Antibody Fv designs against a Taibaiella TonB family protein

The binder, an antibody Fv, covered a patch of loops on a TonB family protein from Taibaiella. This surface was mostly polar and charged, with a phenylalanine as its main hydrophobic feature. All structures and outcomes described here came from computational prediction, and binding was never measured.

Target sequence: MKRILLFLLLTGTCYAAPAQQATSAVQREVLTTAEQMPEFPGGNAALYKFLKKNIKYPKKARREKTEGKLVVRFVVEPDGSLSNPVVVDKVGNGCEEELLRVIRKMPRWNPGREQGAFVAVYYTLPISFSF

Starting design: VH: EVKLHQSGAELVNPGASVKISCKAPGYDFTRYAIEWVKQRPGHGLEWIGEIAPLTGRTNYNEKFKDKATFTADTSSNTAYMQLSSLTSDDSAVYYCAKGLLHYWGQGTTVTVSS VL: DIELTQSPSSMYASLGERVTITCKASQDINKHFNWFQQKPGKSPKTLIYHSSKLMDGVPSRFSGSGSGQDYSLIISSLEFEDMGIYYCLQTKKYPYTFGGGTKLELK

Co-folded model of the target and the binder:
């Protein structure tokens, strides 16, 4: 799948902050966009190389010939750690668990920046499982 | 007001090392990168790289990856740059800066004697 | 590396004159772009960040504009204290890179 789809999904799947967040008490804000967006070390090419190297097609998914697009959203924290992963679109048969396992193995990301400060930003990661 | 205070001028022999400090009080030291910049007469400004103080994550300009080493001490709000194997080409003013170069230190002159 | 081509390399201008300095990037940098001023014997001072946002304490006669590859610094009415060298910087992609500078001298 082209890198353009990843960027479009990032912008199109940004966490929509409802009006109630604007009325909440002071708390940590996770941005949907920032002046500098978070990035896997080495950029998108390095990200997909890491995913290709580390993702193992689950046994059950291979046996049942399961294919599809898996989408996970997580937070890139100001320290570059990843938190609060949420599965947005499922594939089943162990694919979600496998992608989540690989996400936990990722190095710290380059965090997002807003006015020079490191900030928390949502990231949406689409992955196709296919033979 | 953010004030980055750098250590004083250095006169050093070729082949030696020097360590420049950048004290950054008055803000949350861990929320911003510290950047390092070189300026020589007639050569403009060169970005050496940056450090994220909380994690120690560094990004070096490839030109300087074998020359400069960054560290940061969050207990003292101080960043450091060590320059190694000094030559006359390393004679320059070196700046630290904060937060994508929004605020700059006063500069540290390094002179490598012949 | 992203190259920044700054124009002009030097210029003379009169007090009260409108001054424009330009900086062109070799690729789209999407406003990840700063302007600095350096007076003789001083450290650089950031004037403009994110293409068009003024740093606190910077006089309103300074403004920045641009997007994509093309950026400008404008001094609406030149004052004596505006003499110095102006640099542009991109922060879109490592390594961060500076323009070659524009020396601004008063007539």
């Amino acid at each position: 799948m082209k890198r353009i789809l990843l960027f479009l999904l990032l912008t199109g799947t940004c966490y929509a902050a409802p009006a109630q967040q604007a009325t909440s008490a002071v708390q940590r804000e996770v941005l949907t966009t920032a002046e500098q967006m978070p990035e896997f070390p080495g950029g998108n090419a390095a990200l997909y190389k890491f995913l290709k190297k580390n993702i193992k097609y689950p046994k059950k998914a291979r046996r049942e010939k399961t294919e599809g697009k898996l989408v996970v959203r997580f937070v890139v924290e100001p320290d570059g750690s990843l938190s609060n992963p949420v599965v947005v679109d499922k594939v089943g048969n162990g694919c979600e668990e496998e992608l989540l396992r690989v996400i936990r193995k990722m190095p710290r990301w380059n965090p997002g920046r807003e006015q020079g400060a490191f900030v928390a930003v949502y990231y949406t990661l689409p992955i196709s499982f296919s033979f | 007001e953010v004030k980055l205070h750098q250590s004083g001028a250095e006169l050093v022999n070729p082949g030696a090392s020097v360590k420049i400090s950048c004290k950054a009080p008055g803000y949350d030291f861990t929320r911003y990168a510290i950047e390092w910049v070189k300026q020589r007469p007639g050569h403009g400004l060169e970005w050496i790289g940056e450090i994220a103080p909380l994690t120690g994550r560094t990004n070096y300009n490839e030109k300087f990856k074998d020359k400069a080493t960054f560290t940061a001490d969050t207990s003292s709000n101080t960043a450091y740059m060590q320059l190694s194997s000094l030559t006359s080409d390393d004679s320059a003013v070196y700046y630290c800066a904060k937060g994508l170069l929004h605020y700059w230190g006063q500069g540290t002159t390094v002179t490598v004697s012949s | 590396d992203i190259e920044l081509t700054q124009s002009p390399s030097s210029m003379y201008a009169s007090l009260g004159e409108r001054v424009t300095i330009t900086c062109k990037a070799s690729q789209d940098i999407n406003k990840h772009f700063n302007w600095f001023q350096q007076k003789p014997g001083k450290s650089p001072k950031t004037l403009i960040y994110h293409s068009s946002k003024l740093m606190d304490g910077v006089p309103s006669r300074f403004s920045g504009s641009g997007s994509g590859q093309d950026y400008s610094l404008i001094i609406s009415s030149l004052e004596f204290e505006d003499m110095g060298i102006y640099y542009c910087l991109q922060t879109k992609k490592y390594p961060y890179t500076f323009g070659g500078g524009t020396k601004l001298e008063l007539k």

Numbering runs sequentially along each chain, without an antibody scheme. Binder residues are marked heavy or light, and the others belong to the target.

At the start, heavy A33 and A52 lay against target F118, while heavy E50 and light Y94 and Y96 made polar contacts with target R113. The light chain also covered target E35 and Q36. Each round mutated the parent, meaning the best design up to then.

Round 1. Heavy E50Y + L54R scored level with the parent, which was retained. In CDR-H2, tyrosine traded the glutamate's salt bridge to target R113 for packing against it and a hydrogen bond to target N110. Heavy L54 had only grazed target D79, and arginine found no lasting partner. Contacts shifted elsewhere too, including loss of the salt bridge from light K53 to target E35, so gains and losses may have cancelled.

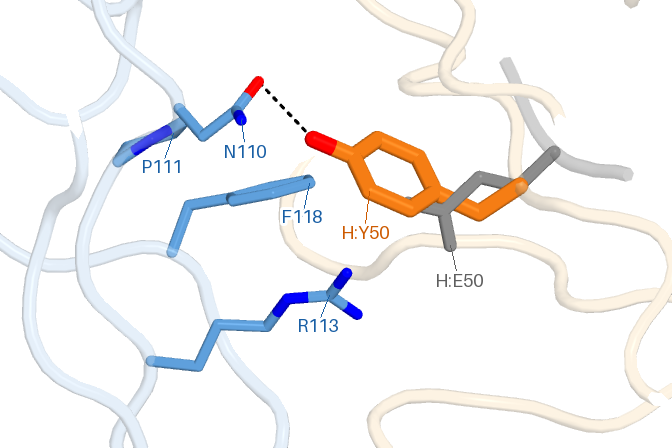
Heavy E50Y near target N110, P111, R113 and F118, with the old side chain gray, the new one orange and target residues blue. Only one of the repeated predictions is pictured each time, with dashes for its possible hydrogen bonds; the description keeps to bonds found in a majority of the models.

Round 2. Heavy L100Y was predicted to weaken binding and was dropped. Like leucine, this CDR-H3 tyrosine rested on target R113 and G116. It added a hydrogen bond to target Q36, but the backbone of light T91 lost its own, suggesting that the longer side chain intruded on the light chain's contact.

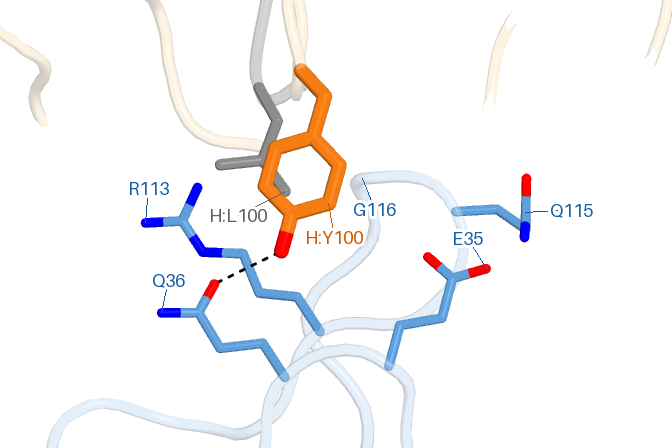
Heavy L100Y with target E35, Q36, R113, Q115 and G116.

Round 3. With heavy R31K + R57A, the modelled interaction got stronger, and this became the parent. Heavy position 31, in CDR-H1, bonded backbone to backbone with target F118 both before and after. In CDR-H2, alanine removed an arginine that had only brushed target W109, N110 and P111. These contacts did not explain the gain, and neither mutation was tested alone.

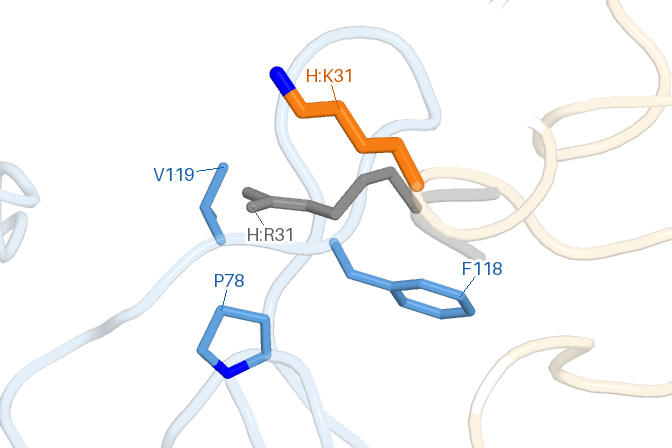
Heavy R31K beside target P78, F118 and V119.

Round 4. Light T91H + K92N scored above the parent, and both were carried forward. In CDR-L3, histidine kept the backbone hydrogen bond to target Q36 and added one through its side chain. Light N92 just reached the same glutamine, where lysine had made no stable contact. A glutamine amide can both donate and accept hydrogen bonds, making histidine a plausible partner, though the gain belonged to the pair.

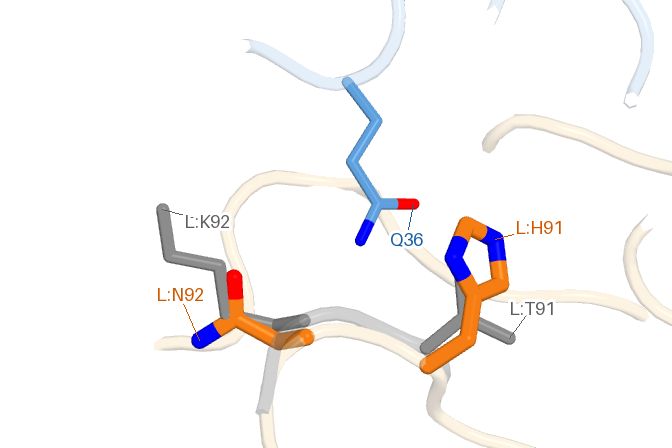
Light T91H + K92N next to target Q36.

Round 5. Heavy A33L scored far below the parent and was discarded. The CDR-H1 alanine had sat directly against target F118. The variant could not be placed reliably on the target, so its contacts were unknown, but leucine probably took up space that the phenyl ring needed.

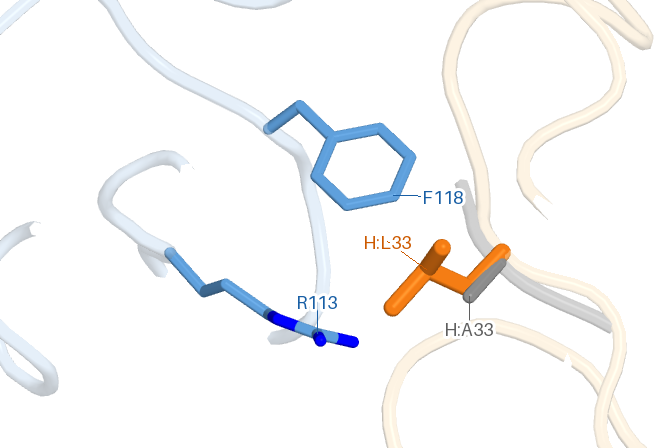
Heavy A33L laid onto the parent's pose, with target R113 and F118.

Round 6. Heavy L100F + light Y49W made the modelled interaction much weaker, leaving the parent in place. Phenylalanine kept the leucine's contacts and spread onto target E35 and Q36. Light Y49, a framework residue, had both touched and hydrogen-bonded to target Q115, whereas tryptophan only touched it. The light K53 salt bridge, the light H91 side-chain bond and the packing of light H32 against target Q36 also disappeared. Together, the larger rings appeared to displace polar contacts.

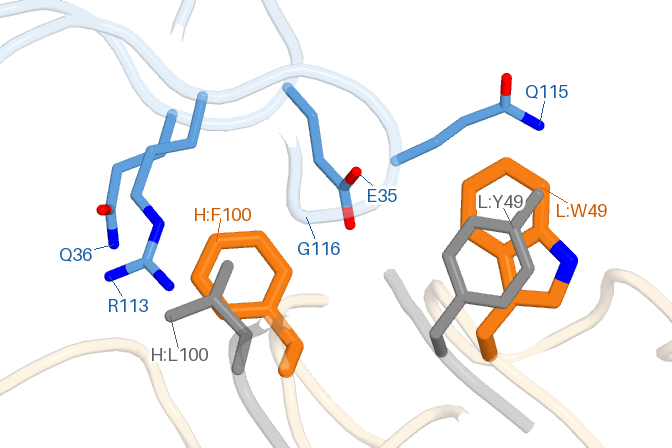
Heavy L100F + light Y49W among target E35, Q36, R113, Q115 and G116.

Round 7. Heavy T30S + light Y49L was predicted to weaken binding and was not kept. Heavy position 30, in CDR-H1, only skimmed target F118 with either side chain. Leucine, lacking the reach and hydroxyl of light Y49, lost hold of target Q115. That loss seemed the likelier cause, despite a new hydrogen bond from heavy N59 to target N110.

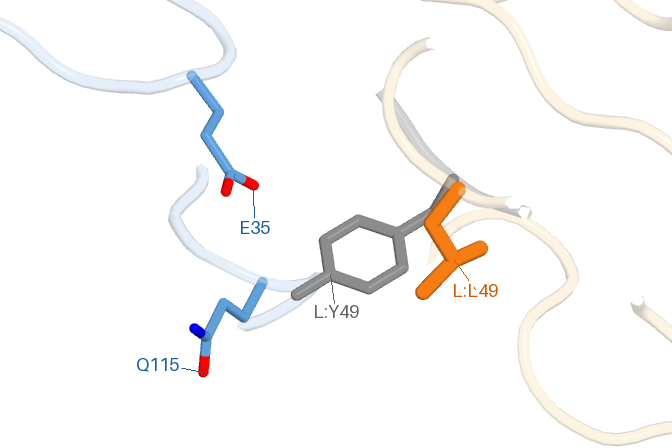
Light Y49L near target E35 and Q115.

Round 8. Heavy T30S + K31P scored far below the parent and was set aside. Serine lost a marginal contact with target F118, while proline preserved the backbone hydrogen bond to it. So small a change in contacts did not account for the drop. Proline's restricted backbone may have strained CDR-H1, although its effect was not isolated.

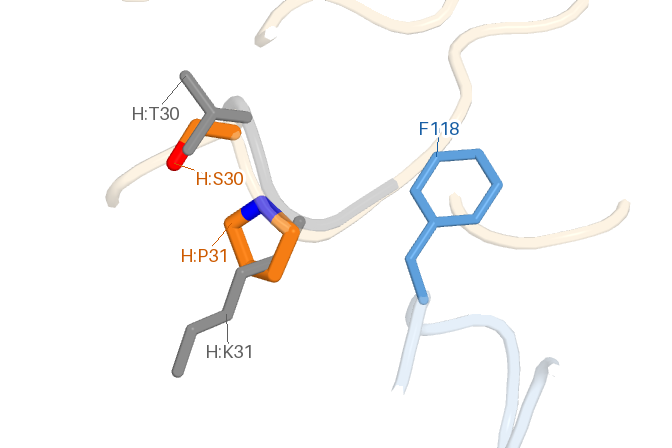
Heavy T30S + K31P beside target F118.

Round 9. Light H32N was predicted to strengthen binding and gave the next parent. The CDR-L1 histidine had hydrogen-bonded to the backbone of target E35 and leaned on Q36, whereas asparagine made only glancing contact with either. Lost contacts offered no explanation for a gain, but a smaller polar residue may have fitted more easily beside this loop.

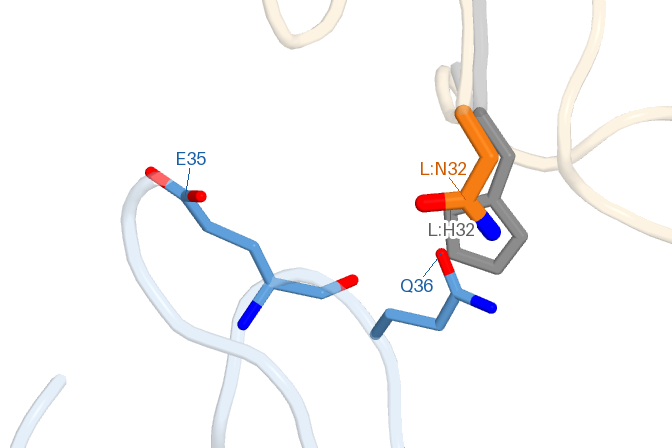
Light H32N with target E35 and Q36.

Round 10. After light H50K, the modelled interaction got weaker, so the histidine stayed. Both CDR-L2 residues lay against target E35, and lysine added a hydrogen bond to its backbone. It formed no salt bridge despite its charge. Confining a flexible lysine near the already positive light K53 may have cost more than the bond returned.

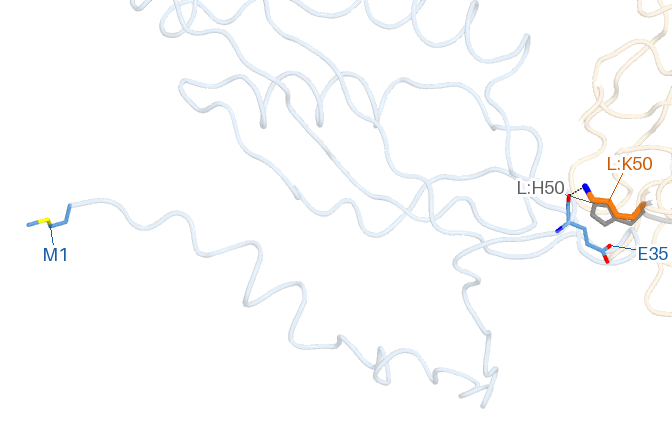
Light H50K with target M1 and E35.

Round 11. Heavy Y32R + light N32S scored below the parent, and neither was adopted. In CDR-H1, arginine kept the tyrosine's packing against target G116 and A117 and bonded to the backbone of Q115. Serine lost the faint contact with target E35. Elsewhere, light Y96 lost its hydrogen bond to target R113, a possible cause that could not be assigned to either mutation.

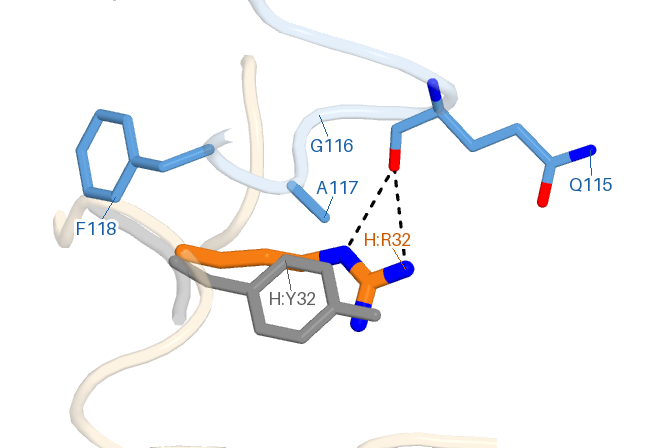
Heavy Y32R alongside target Q115, G116, A117 and F118.

Round 12. Light N32Y weakened the modelled interaction, and asparagine was retained. Where asparagine had hardly reached the target, tyrosine pressed against E35 and Q36 and hydrogen-bonded to the backbone of M37. Light Y49 also gained contact with target E35. As in round 9, the smaller residue did better with less contact, suggesting that a ring fitted poorly here.

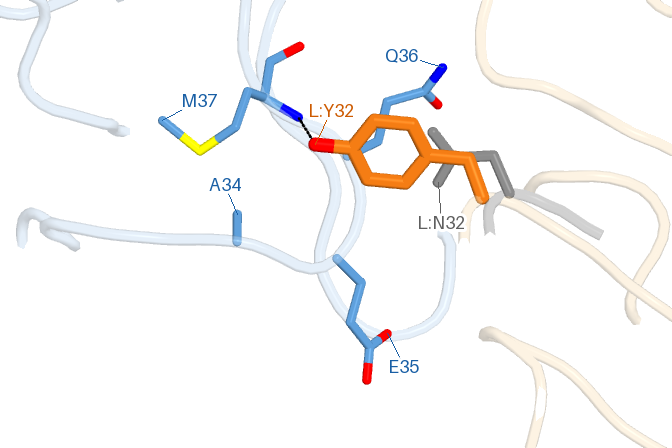
Light N32Y near target A34, E35, Q36 and M37.

Round 13. Heavy Y32P was predicted to weaken binding greatly and was dropped. Tyrosine had covered target G116 and A117, whose small size lets a flat ring approach the backbone. Proline barely reached them or target F118. The lost packing, perhaps with a distorted CDR-H1, was the likely reason.

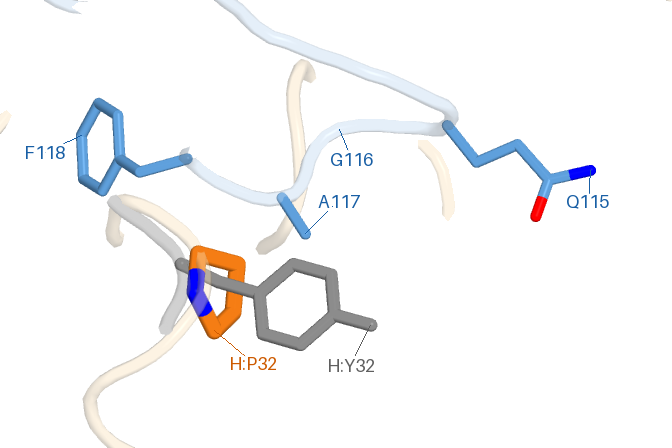
Heavy Y32P with target Q115, G116, A117 and F118.

Round 14. Heavy A52L + L100F scored below the parent and was not kept. In CDR-H2, leucine added target P111 to the alanine's contact with F118, while phenylalanine extended onto target Q36 and Q115. Light N32 gained a bond to the backbone of target E35, but light K53, H91 and Y96 lost their side-chain links to the target. Every variant with an aromatic residue at heavy position 100 had thus lost a light-chain bond to target Q36, consistent with crowding.

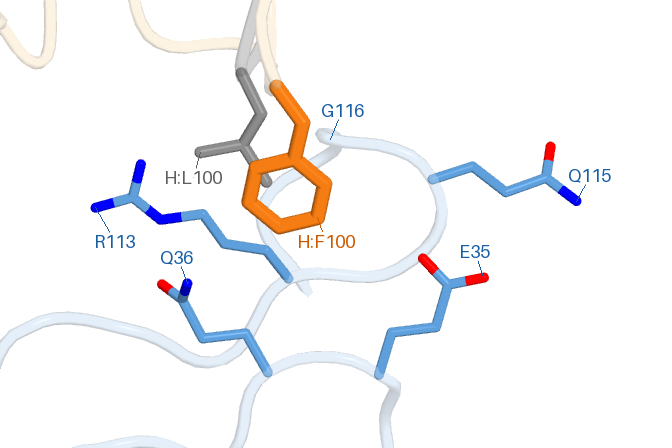
Heavy L100F among target E35, Q36, R113, Q115 and G116.

The best design overall came from round 9 and scored far above the start. It carried heavy R31K + R57A and light H32N + T91H + K92N, and its interface was predicted with confidence.

Final design: VH: EVKLHQSGAELVNPGASVKISCKAPGYDFTKYAIEWVKQRPGHGLEWIGEIAPLTGATNYNEKFKDKATFTADTSSNTAYMQLSSLTSDDSAVYYCAKGLLHYWGQGTTVTVSS VL: DIELTQSPSSMYASLGERVTITCKASQDINKNFNWFQQKPGKSPKTLIYHSSKLMDGVPSRFSGSGSGQDYSLIISSLEFEDMGIYYCLQHNKYPYTFGGGTKLELK

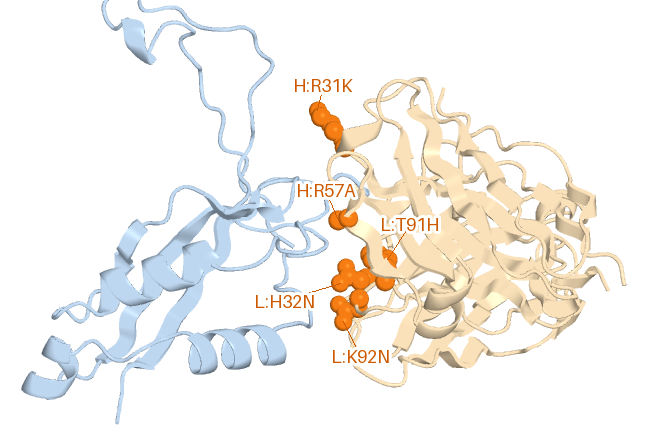
The whole final complex, with the target pale blue, the binder pale orange and side chains that differ from the start as orange spheres.

On the heavy chain, the predictions favored a close fit around the target's R113 to F118 loop. This meant small residues at heavy 33 and, less certainly, 52 against F118, a backbone bond from heavy K31, tyrosine at heavy 32 over G116 and A117, and leucine at heavy 100. The target's polar side chains were best served by a preserved network: heavy E50 and light Y94 and Y96 for R113, light Y49 for Q115, light H91 for Q36, and light H50 and K53 for E35. Compact, polar asparagine suited light 32. The predictions disfavored proline in CDR-H1, bulk at heavy 33, aromatic rings at heavy 100 or light 32, and lysine at light 50, even where these added contacts.